Student: Which surface does the binder cover on this target, a DUF4252 domain-containing protein from Xanthocytophaga?
The target sequence is: MRFYSLLLYIAITTLCSGNSFAQKSEKEDPKLGPNPVYFLDNAEVMPDTLSLPSLGNIINVFVYYDHDAIKRAGAKAKDGVVYIETMAYVRNRFVKLLRNYSSAYDKLYAQSGSDSSFQYILNGKALKKYDEGDLDIKNKHLIQSLEVITADQLRTRYNITDKQAGVVLTTQKDKPVRPGHKKK
The starting minibinder is: MDDFSKILKPIIRAAARNLGIDDIGDYSYALDEKGNKVFLYYRNEPIFYLEKIYSDDKNKITYYRFHYIPEE

The predicted pose of the binder on its target:
Amino acid sequence: MRFYSLLLYIAITTLCSGNSFAQKSEKEDPKLGPNPVYFLDNAEVMPDTLSLPSLGNIINVFVYYDHDAIKRAGAKAKDGVVYIETMAYVRNRFVKLLRNYSSAYDKLYAQSGSDSSFQYILNGKALKKYDEGDLDIKNKHLIQSLEVITADQLRTRYNITDKQAGVVLTTQKDKPVRPGHKKK
Amino acid sequence: MDDFSKILKPIIRAAARNLGIDDIGDYSYALDEKGNKVFLYYRNEPIFYLEKIYSDDKNKITYYRFHYIPEE
């Protein structure tokens, strides 16, 4: 039995102006209108009927406002647009990227039929399945190296025994910057 | 911030439902010290947090990443 000492934080961020003498305007705070447009895995949905697949943990949410929303989703997005991406959608994207980057990874993936038996190691961190959203690398030019390793090498190098292959990645940056959605 | 409470609320409910929490009317949330992470609590346990990866007022975009908190 584990016990966590949890500090319950109730935050009211806009009421605290700090020690400053002058009140700051928050005129650039992002605001959606009453009827924003919603996309789930690049398909338009109604928010009240939004239903996630069983493998569809939400990973990314992108919110666009004002003219930028209209550029992406047309005039119907005058109240803003929200793009929601599930793990399955993100996985399809990073698998395509890695198969394009590395013939060794491409061969491994083709032989396995999925990546469910792979251990990803990103910048020295062995990823848990719920952290694999970190593999959503913006483009292949951010990848410095990719090594496919065997189950025996996973055991000897990383003390990992429950996966059939390892995929060891290094990148130029810890996190991708500005993953984008195509403009309409 | 209005965008957290208004924009993300239906998405937070959908994510909780996918975890088997059908009605999260009793949840609360807290910011980290820098205001970059929003922790969602259900029955006094953190279930996931949202990280504000990027916010750009010039281009009117905000990008959130969900991080699910594993059980012990």
């Amino acid at each position: 039995m584990r016990f966590y000492s949890l500090l319950l934080y109730i935050a009211i961020t806009t009421l605290c102006s700090g020690n400053s003498f002058a009140q700051k305007s928050e005129k650039e705070d992002p605001k959606l209108g009453p009827n924003p447009v919603y996309f789930l895995d690049n398909a338009e949905v109604m928010p009240d009927t939004l239903s996630l697949p069983s493998l569809g943990n939400i990973i990314n949410v992108f919110v666009y406002y004002d003219h930028d929303a209209i550029k992406r989703a047309g005039a119907k997005a005058k109240d803003g647009v929200v793009y929601i991406e599930t793990m399955a959608y993100v996985r399809n994207r990073f698998v395509k990227l890695l198969r394009n980057y590395s013939s060794a990874y491409d061969k491994l993936y083709a032989q396995s039929g999925s990546d469910s038996s792979f251990q990803y190691i990103l910048n020295g961190k062995a990823l848990k399945k719920y952290d694999e959203g970190d593999l959503d690398i913006k483009n292949k030019h951010l990848i410095q190296s990719l090594e496919v390793i065997t189950a025996d090498q996973l055991r000897t190098r990383y003390n990992i025994t429950d996966k059939q292959a390892g995929v060891v990645l290094t990148t130029q940056k810890d996190k991708p910057v500005r993953p984008g959605h195509k403009k309409k | 911030m209005d965008d957290f409470s208004k924009i993300l609320k239906p998405i937070i409910r959908a994510a909780a439902r996918n975890l088997g929490i059908d009605d999260i009317g009793d949840y609360s949330y807290a910011l980290d010290e820098k205001g970059n992470k929003v922790f969602l609590y259900y029955r006094n346990e953190p279930i996931f947090y949202l990280e504000k990866i990027y916010s750009d007022d010039k281009n009117k975009i905000t990008y959130y990443r969900f991080h699910y908190i594993p059980e012990e």

Tutor: It covers an exposed strand, roughly Ile59 to Tyr65 of the target, and the hydrophobic surface beside it. The binder's fourth strand pairs with that strand, while its first helix lies alongside. All structures and outcomes here are computed predictions, with no assay behind them.

Student: Binder Tyr64, in the fourth strand, makes a backbone hydrogen bond with target Val61 and touches Val63. How would you categorise tyrosine 64 to valine?

Tutor: Affinity-neutral, as predicted. Valine keeps the backbone bond and rests against target Val61, so the ring seems dispensable.

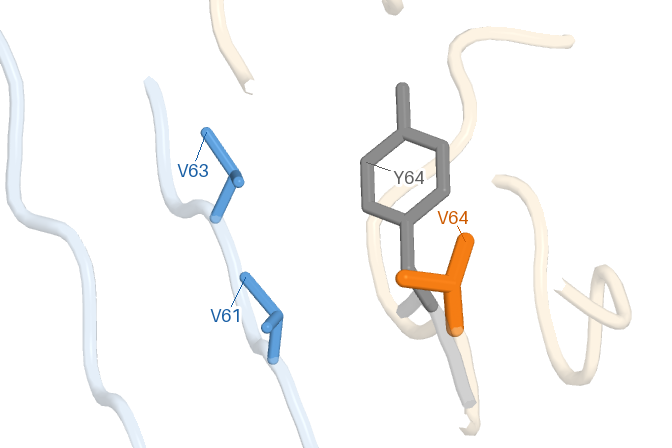
Tyrosine 64 to valine beside Val61 and Val63, with the old side chain gray, the new one orange and target residues blue. In every panel, a dashed line is a polar contact in that particular model; the discussion ignores those that don't recur across predictions.

Student: In that strand, Lys60 pairs with target Tyr65. Arg65 touches target Ile59, hydrogen-bonds to Asn60 and Gly133, and forms a salt bridge with Asp134. Would lysine 60 to valine plus arginine 65 to isoleucine help or hurt?

Tutor: Hurt badly, in the model. Those bonds vanish, leaving the valine against target Pro30 and the isoleucine against Arg178. The lost polar links probably matter, though this mutant cannot separate the changes.

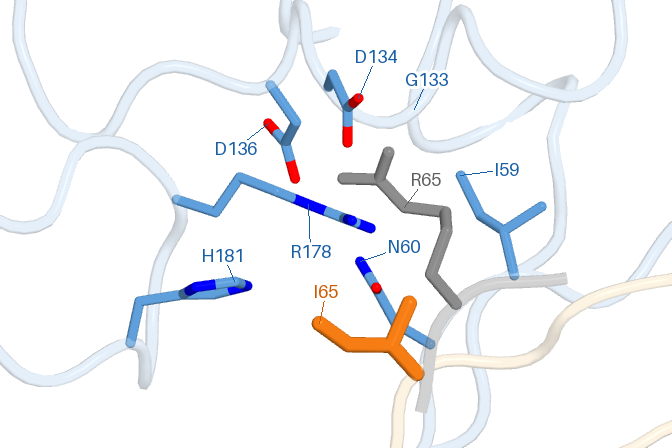
Arginine 65 to isoleucine, with target Ile59, Asn60, Gly133, Asp134 and Arg178.

Student: Back to Tyr64, which lies on target Val63. What does tyrosine 64 to arginine do to the strength of the complex?

Tutor: It is predicted to weaken it. The binder docks differently, with the arginine bonding to target Asn60 and Gly133. Since valine is tolerated, the likely trouble is charge on a hydrophobic face.

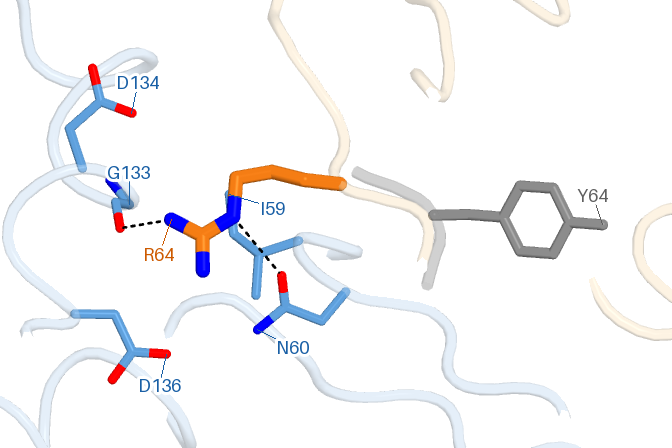
Tyrosine 64 to arginine, with target Asn60, Gly133 and Asp134.

Student: Binder Asp57, in a loop, has no steady contact. Tyr63 hydrogen-bonds to target Asn60 and touches Phe62 and Pro179. Should I prioritize aspartate 57 to lysine with tyrosine 63 to serine?

Tutor: No particular reason; predicted binding is about unchanged. The lysine gains a salt bridge with target Asp29, while serine keeps only Phe62. A gain may be offsetting a loss.

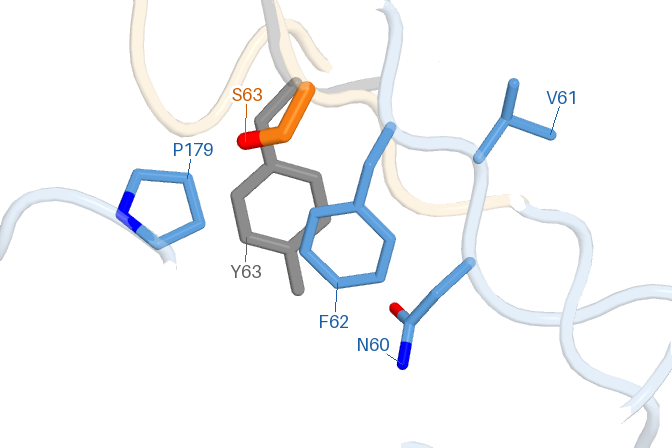
Tyrosine 63 to serine, with target Asn60, Phe62 and Pro179.

Student: Ile7, in the binder's helix, sits against target Leu32, Val63 and Tyr65, and Arg65 pairs with target Asp134. Is binding better after isoleucine 7 to alanine and arginine 65 to threonine?

Tutor: No, it's predicted to be worse. Alanine makes only a backbone bond to target Tyr38, and threonine hardly reaches Ile59 and Asn60. Either shortened side chain could be responsible.

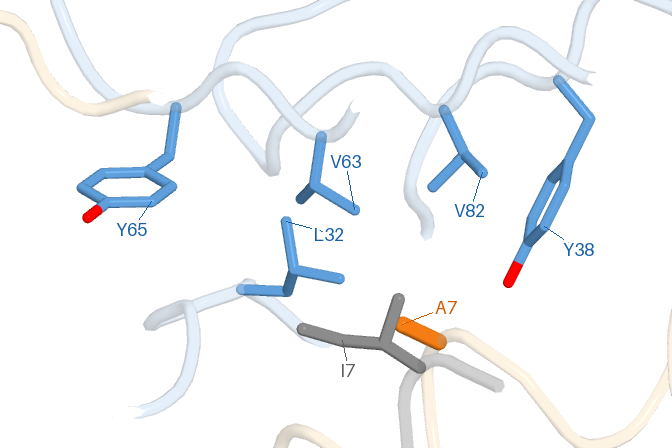
Isoleucine 7 to alanine, with target Leu32, Tyr38, Val63 and Tyr65.

Student: Pro46, in the binder's third strand, has no lasting target contact. Which category fits proline 46 to aspartate?

Tutor: Affinity-reducing, by prediction. Aspartate makes no steady contact either, but the binder shifts and its Ile11 loses target Ile58 and Val61. Any effect is probably indirect.

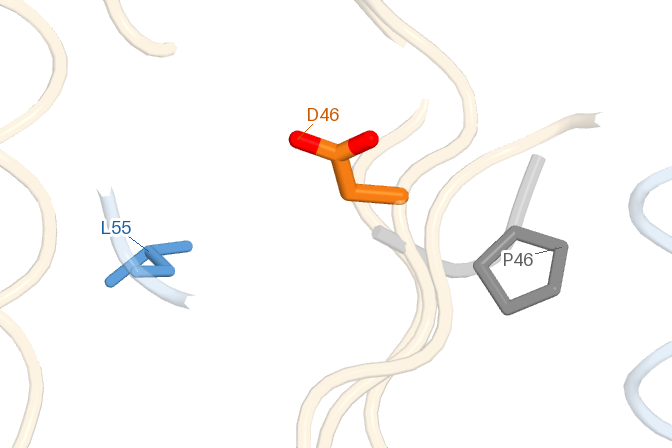
Proline 46 to aspartate, with target Leu55.

Student: That helical Ile11 touches target Ile58, Val61 and Ile84. Would isoleucine 11 to tyrosine help or hurt, together with arginine 65 to leucine at the Asp134 salt bridge?

Tutor: Hurt, the model says. Tyrosine meets target Leu52 instead, and leucine keeps only Ile59. Both sites lose their partners, so I can't assign the blame.

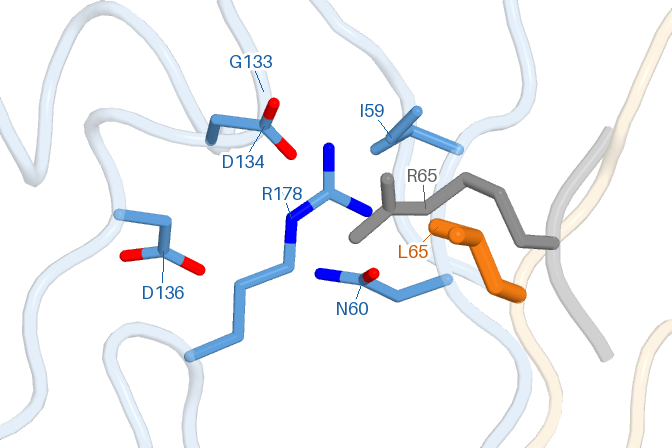
Arginine 65 to leucine, with target Ile59, Asn60, Gly133 and Asp134.

Student: Binder Tyr63 rests on target Asn60, Phe62 and Pro179. What does tyrosine 63 to aspartate alone do to the complex?

Tutor: It greatly weakens predicted binding, and no reliable docking emerges. The serine mutant holds up, albeit with a second change, so I suspect the negative charge more than the missing ring.

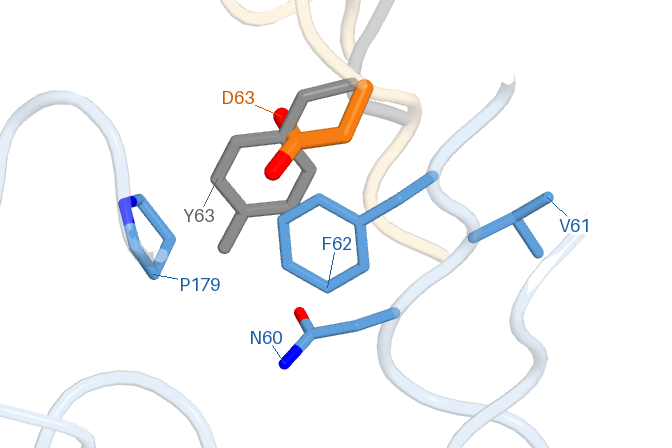
Tyrosine 63 to aspartate, overlaid on the earlier complex with target Asn60, Phe62 and Pro179.

Student: Ala15, in the binder's helix, just grazes target Ile58. Should I prioritize alanine 15 to phenylalanine?

Tutor: Yes; predicted binding rises. The ring reaches target Leu52 and Leu55, probably covering hydrophobic surface that alanine cannot. This becomes the best design so far, and the next mutants build on it.

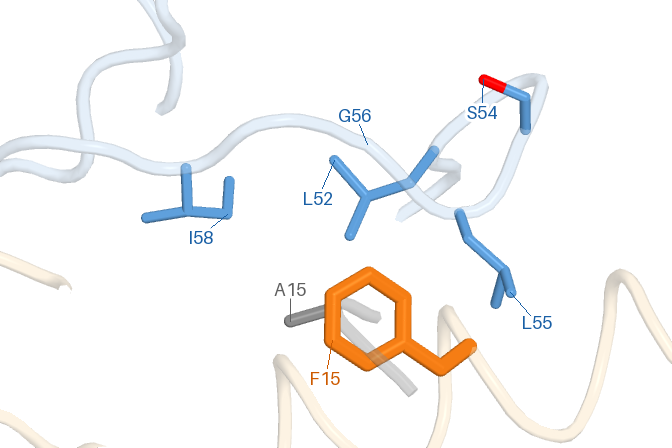
Alanine 15 to phenylalanine, with target Leu52, Leu55 and Ile58.

Student: Binder Tyr63 now hydrogen-bonds to target Asn60 and touches Phe62 and Val177. Is binding better after tyrosine 63 to phenylalanine?

Tutor: Not better; the prediction is about the same. The ring still lies on target Asn60 and Phe62, suggesting the lost hydrogen bond adds little.

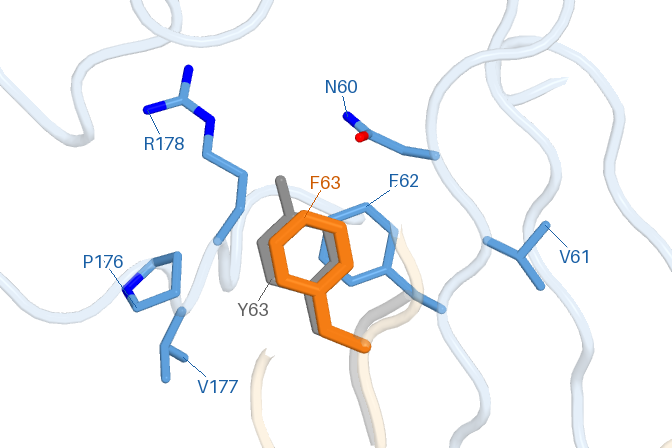
Tyrosine 63 to phenylalanine, with target Asn60, Phe62 and Val177.

Student: Helical Lys6 bonds to the backbone of target Leu32 and Gly33, and its own backbone bonds to Tyr38. How would you categorise lysine 6 to arginine?

Tutor: Affinity-neutral in the model. Arginine bonds to target Gly33 and Pro34 and keeps Tyr38. Either long, positive side chain apparently suits this loop's backbone oxygens.

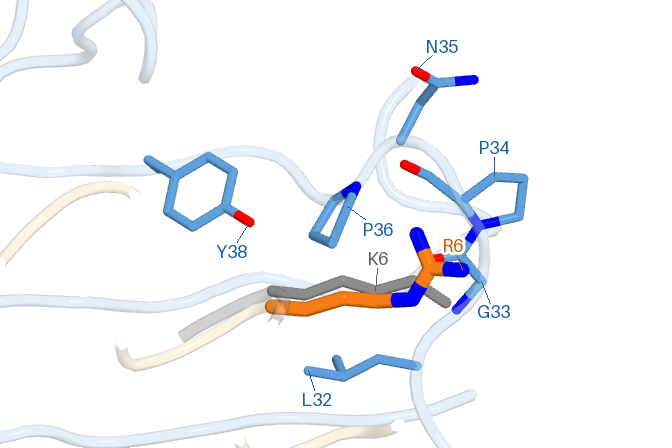
Lysine 6 to arginine, with target Leu32, Gly33, Pro34 and Tyr38.

Student: Tyr29, in the binder's first strand, leans on target Phe21 and Ala22. Would tyrosine 29 to asparagine help or hurt?

Tutor: It is expected to hurt. Asparagine only brushes target Lys24, and is probably too small and polar to replace the ring's packing.

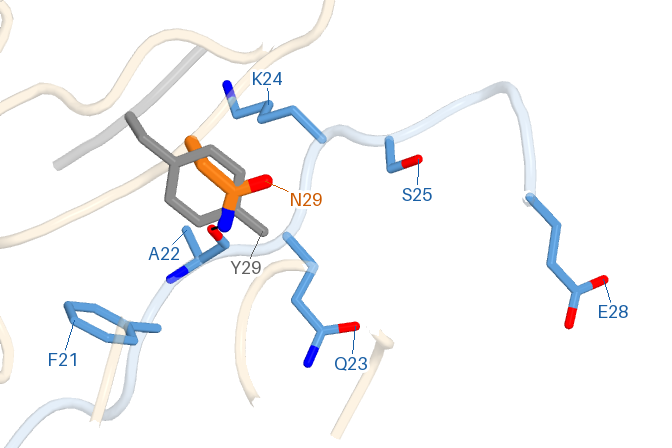
Tyrosine 29 to asparagine, with target Phe21, Ala22 and Lys24.

Student: Binder Arg65 currently bonds to target Ile59, Asn60 and Asp134. What does arginine 65 to methionine do to the complex's strength?

Tutor: Weakens it, by prediction. Methionine makes only glancing contact with target Ile59 and Arg178. This mutant isolates the position and agrees with the isoleucine, threonine and leucine mutants: arginine's charge and hydrogen bonds seem to be what counts.

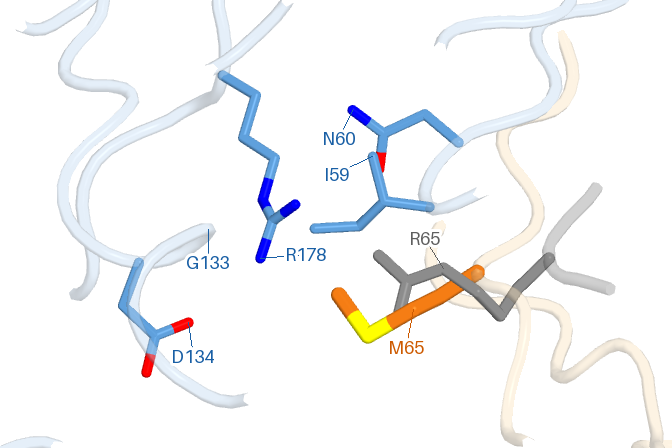
Arginine 65 to methionine, with target Ile59, Asn60, Asp134 and Arg178.

Student: Pro10, in the binder's helix, sits against target Tyr38 and Pro47. Should I prioritize proline 10 to valine?

Tutor: No; predicted binding falls. Valine keeps both partners, but binder Lys6 loses its bonds to target Leu32 and Tyr38, and binder Ile7 leaves Val63. Proline may shape the helix to place those neighbours.

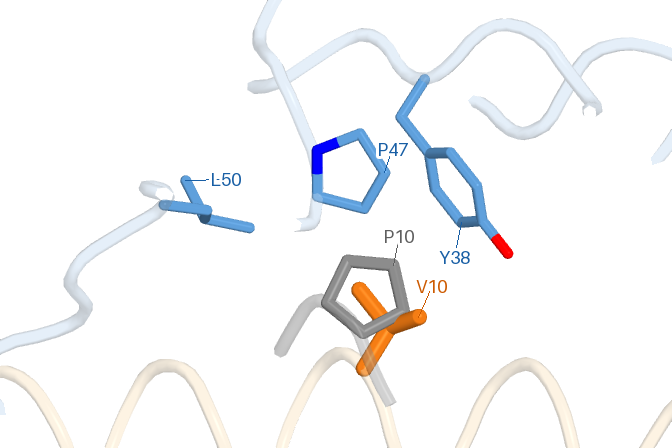
Proline 10 to valine, with target Tyr38, Pro47 and Leu50.

Student: Binder Ile11 now touches target Ile58 and Ile84, and Ile61, in the fourth strand, touches target Tyr64. Is binding better after isoleucine 11 to phenylalanine and isoleucine 61 to tyrosine?

Tutor: Better, yes, as modelled. Phenylalanine adds target Val61 and tyrosine adds Pro179, both keeping the old partners. The rings plausibly fill more space, though neither can take the credit alone. Both carry forward into the best design so far.

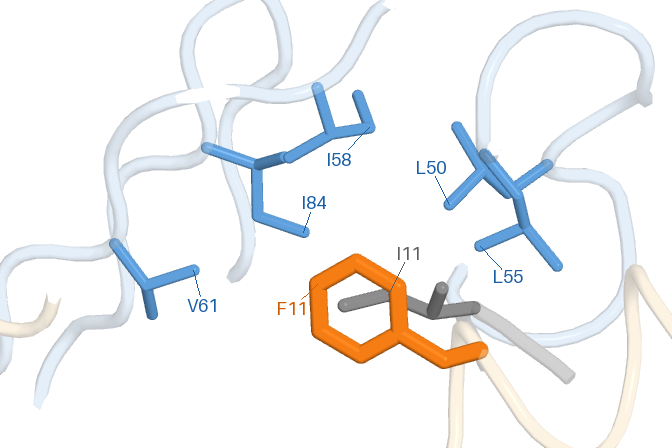
Isoleucine 11 to phenylalanine, with target Ile58, Val61 and Ile84.

Student: Glu72, at the binder's end, has no steady target contact. Which category fits glutamate 72 to aspartate?

Tutor: Affinity-enhancing, in the prediction, so it joins the best design so far. The binder shifts, but aspartate has no steady partner either, and the contacts don't explain the gain.

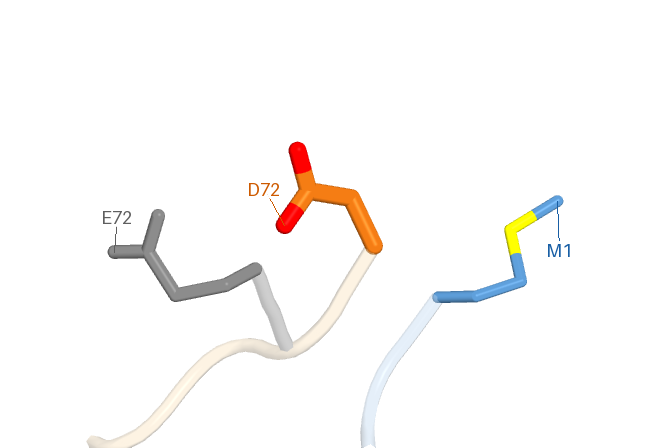
Glutamate 72 to aspartate, with target Met1.

Student: Binder Lys60 pairs its backbone with target Tyr65 and also touches Asp68. Would lysine 60 to histidine help or hurt?

Tutor: Neither, really, in the model. Histidine keeps the pairing and hydrogen-bonds to target Asp68, while binder Asp3 loses contacts with target Lys31 and Leu32. These may cancel, and lysine stays.

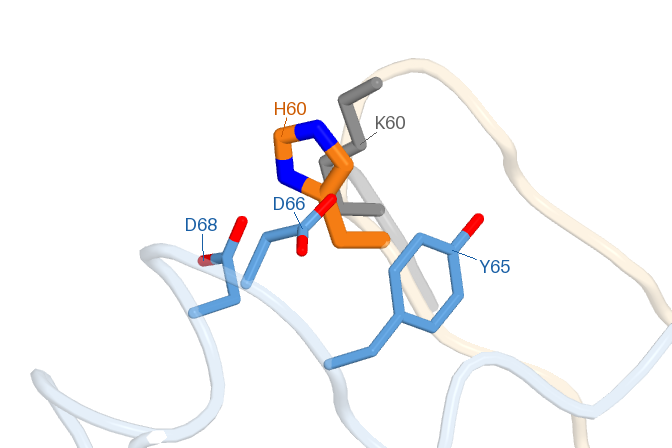
Lysine 60 to histidine, with target Tyr65, Asp66 and Asp68.

Student: Which design is best overall?

Tutor: The one carrying alanine 15 to phenylalanine, isoleucine 11 to phenylalanine, isoleucine 61 to tyrosine and glutamate 72 to aspartate. It is predicted to bind far better than the start, with a confidently modelled interface.
Its sequence is: MDDFSKILKPFIRAFARNLGIDDIGDYSYALDEKGNKVFLYYRNEPIFYLEKIYSDDKNKYTYYRFHYIPED

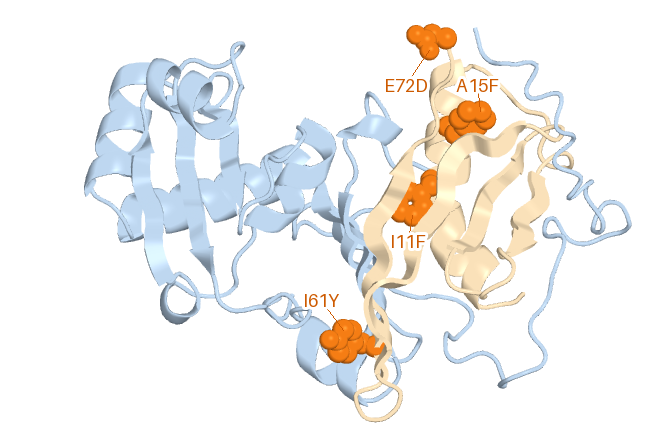
The final complex, with the target pale blue, the binder pale orange and the changed side chains as orange spheres.

Student: So what does this target want from a binder?

Tutor: The predictions favor a strand whose positions 60, 62, 64 and 66 pair with the backbone of target Tyr65, Val63, Val61 and Ile59, with arginine at binder 65 for target Asn60 and Asp134. Binder 63 accepts tyrosine or phenylalanine, and 64 tyrosine or valine.

On the helix, they favor phenylalanine at 15 for the patch around target Leu55, and phenylalanine at 11 for Ile58, Val61 and Ile84, supported only together with tyrosine at binder 61. Keep the binder's Pro10, Tyr29 and Pro46, and lysine or arginine at 6. Aspartate at 72 is favored without a clear reason. Avoid aspartate at 63, arginine at 64 and uncharged replacements for Arg65.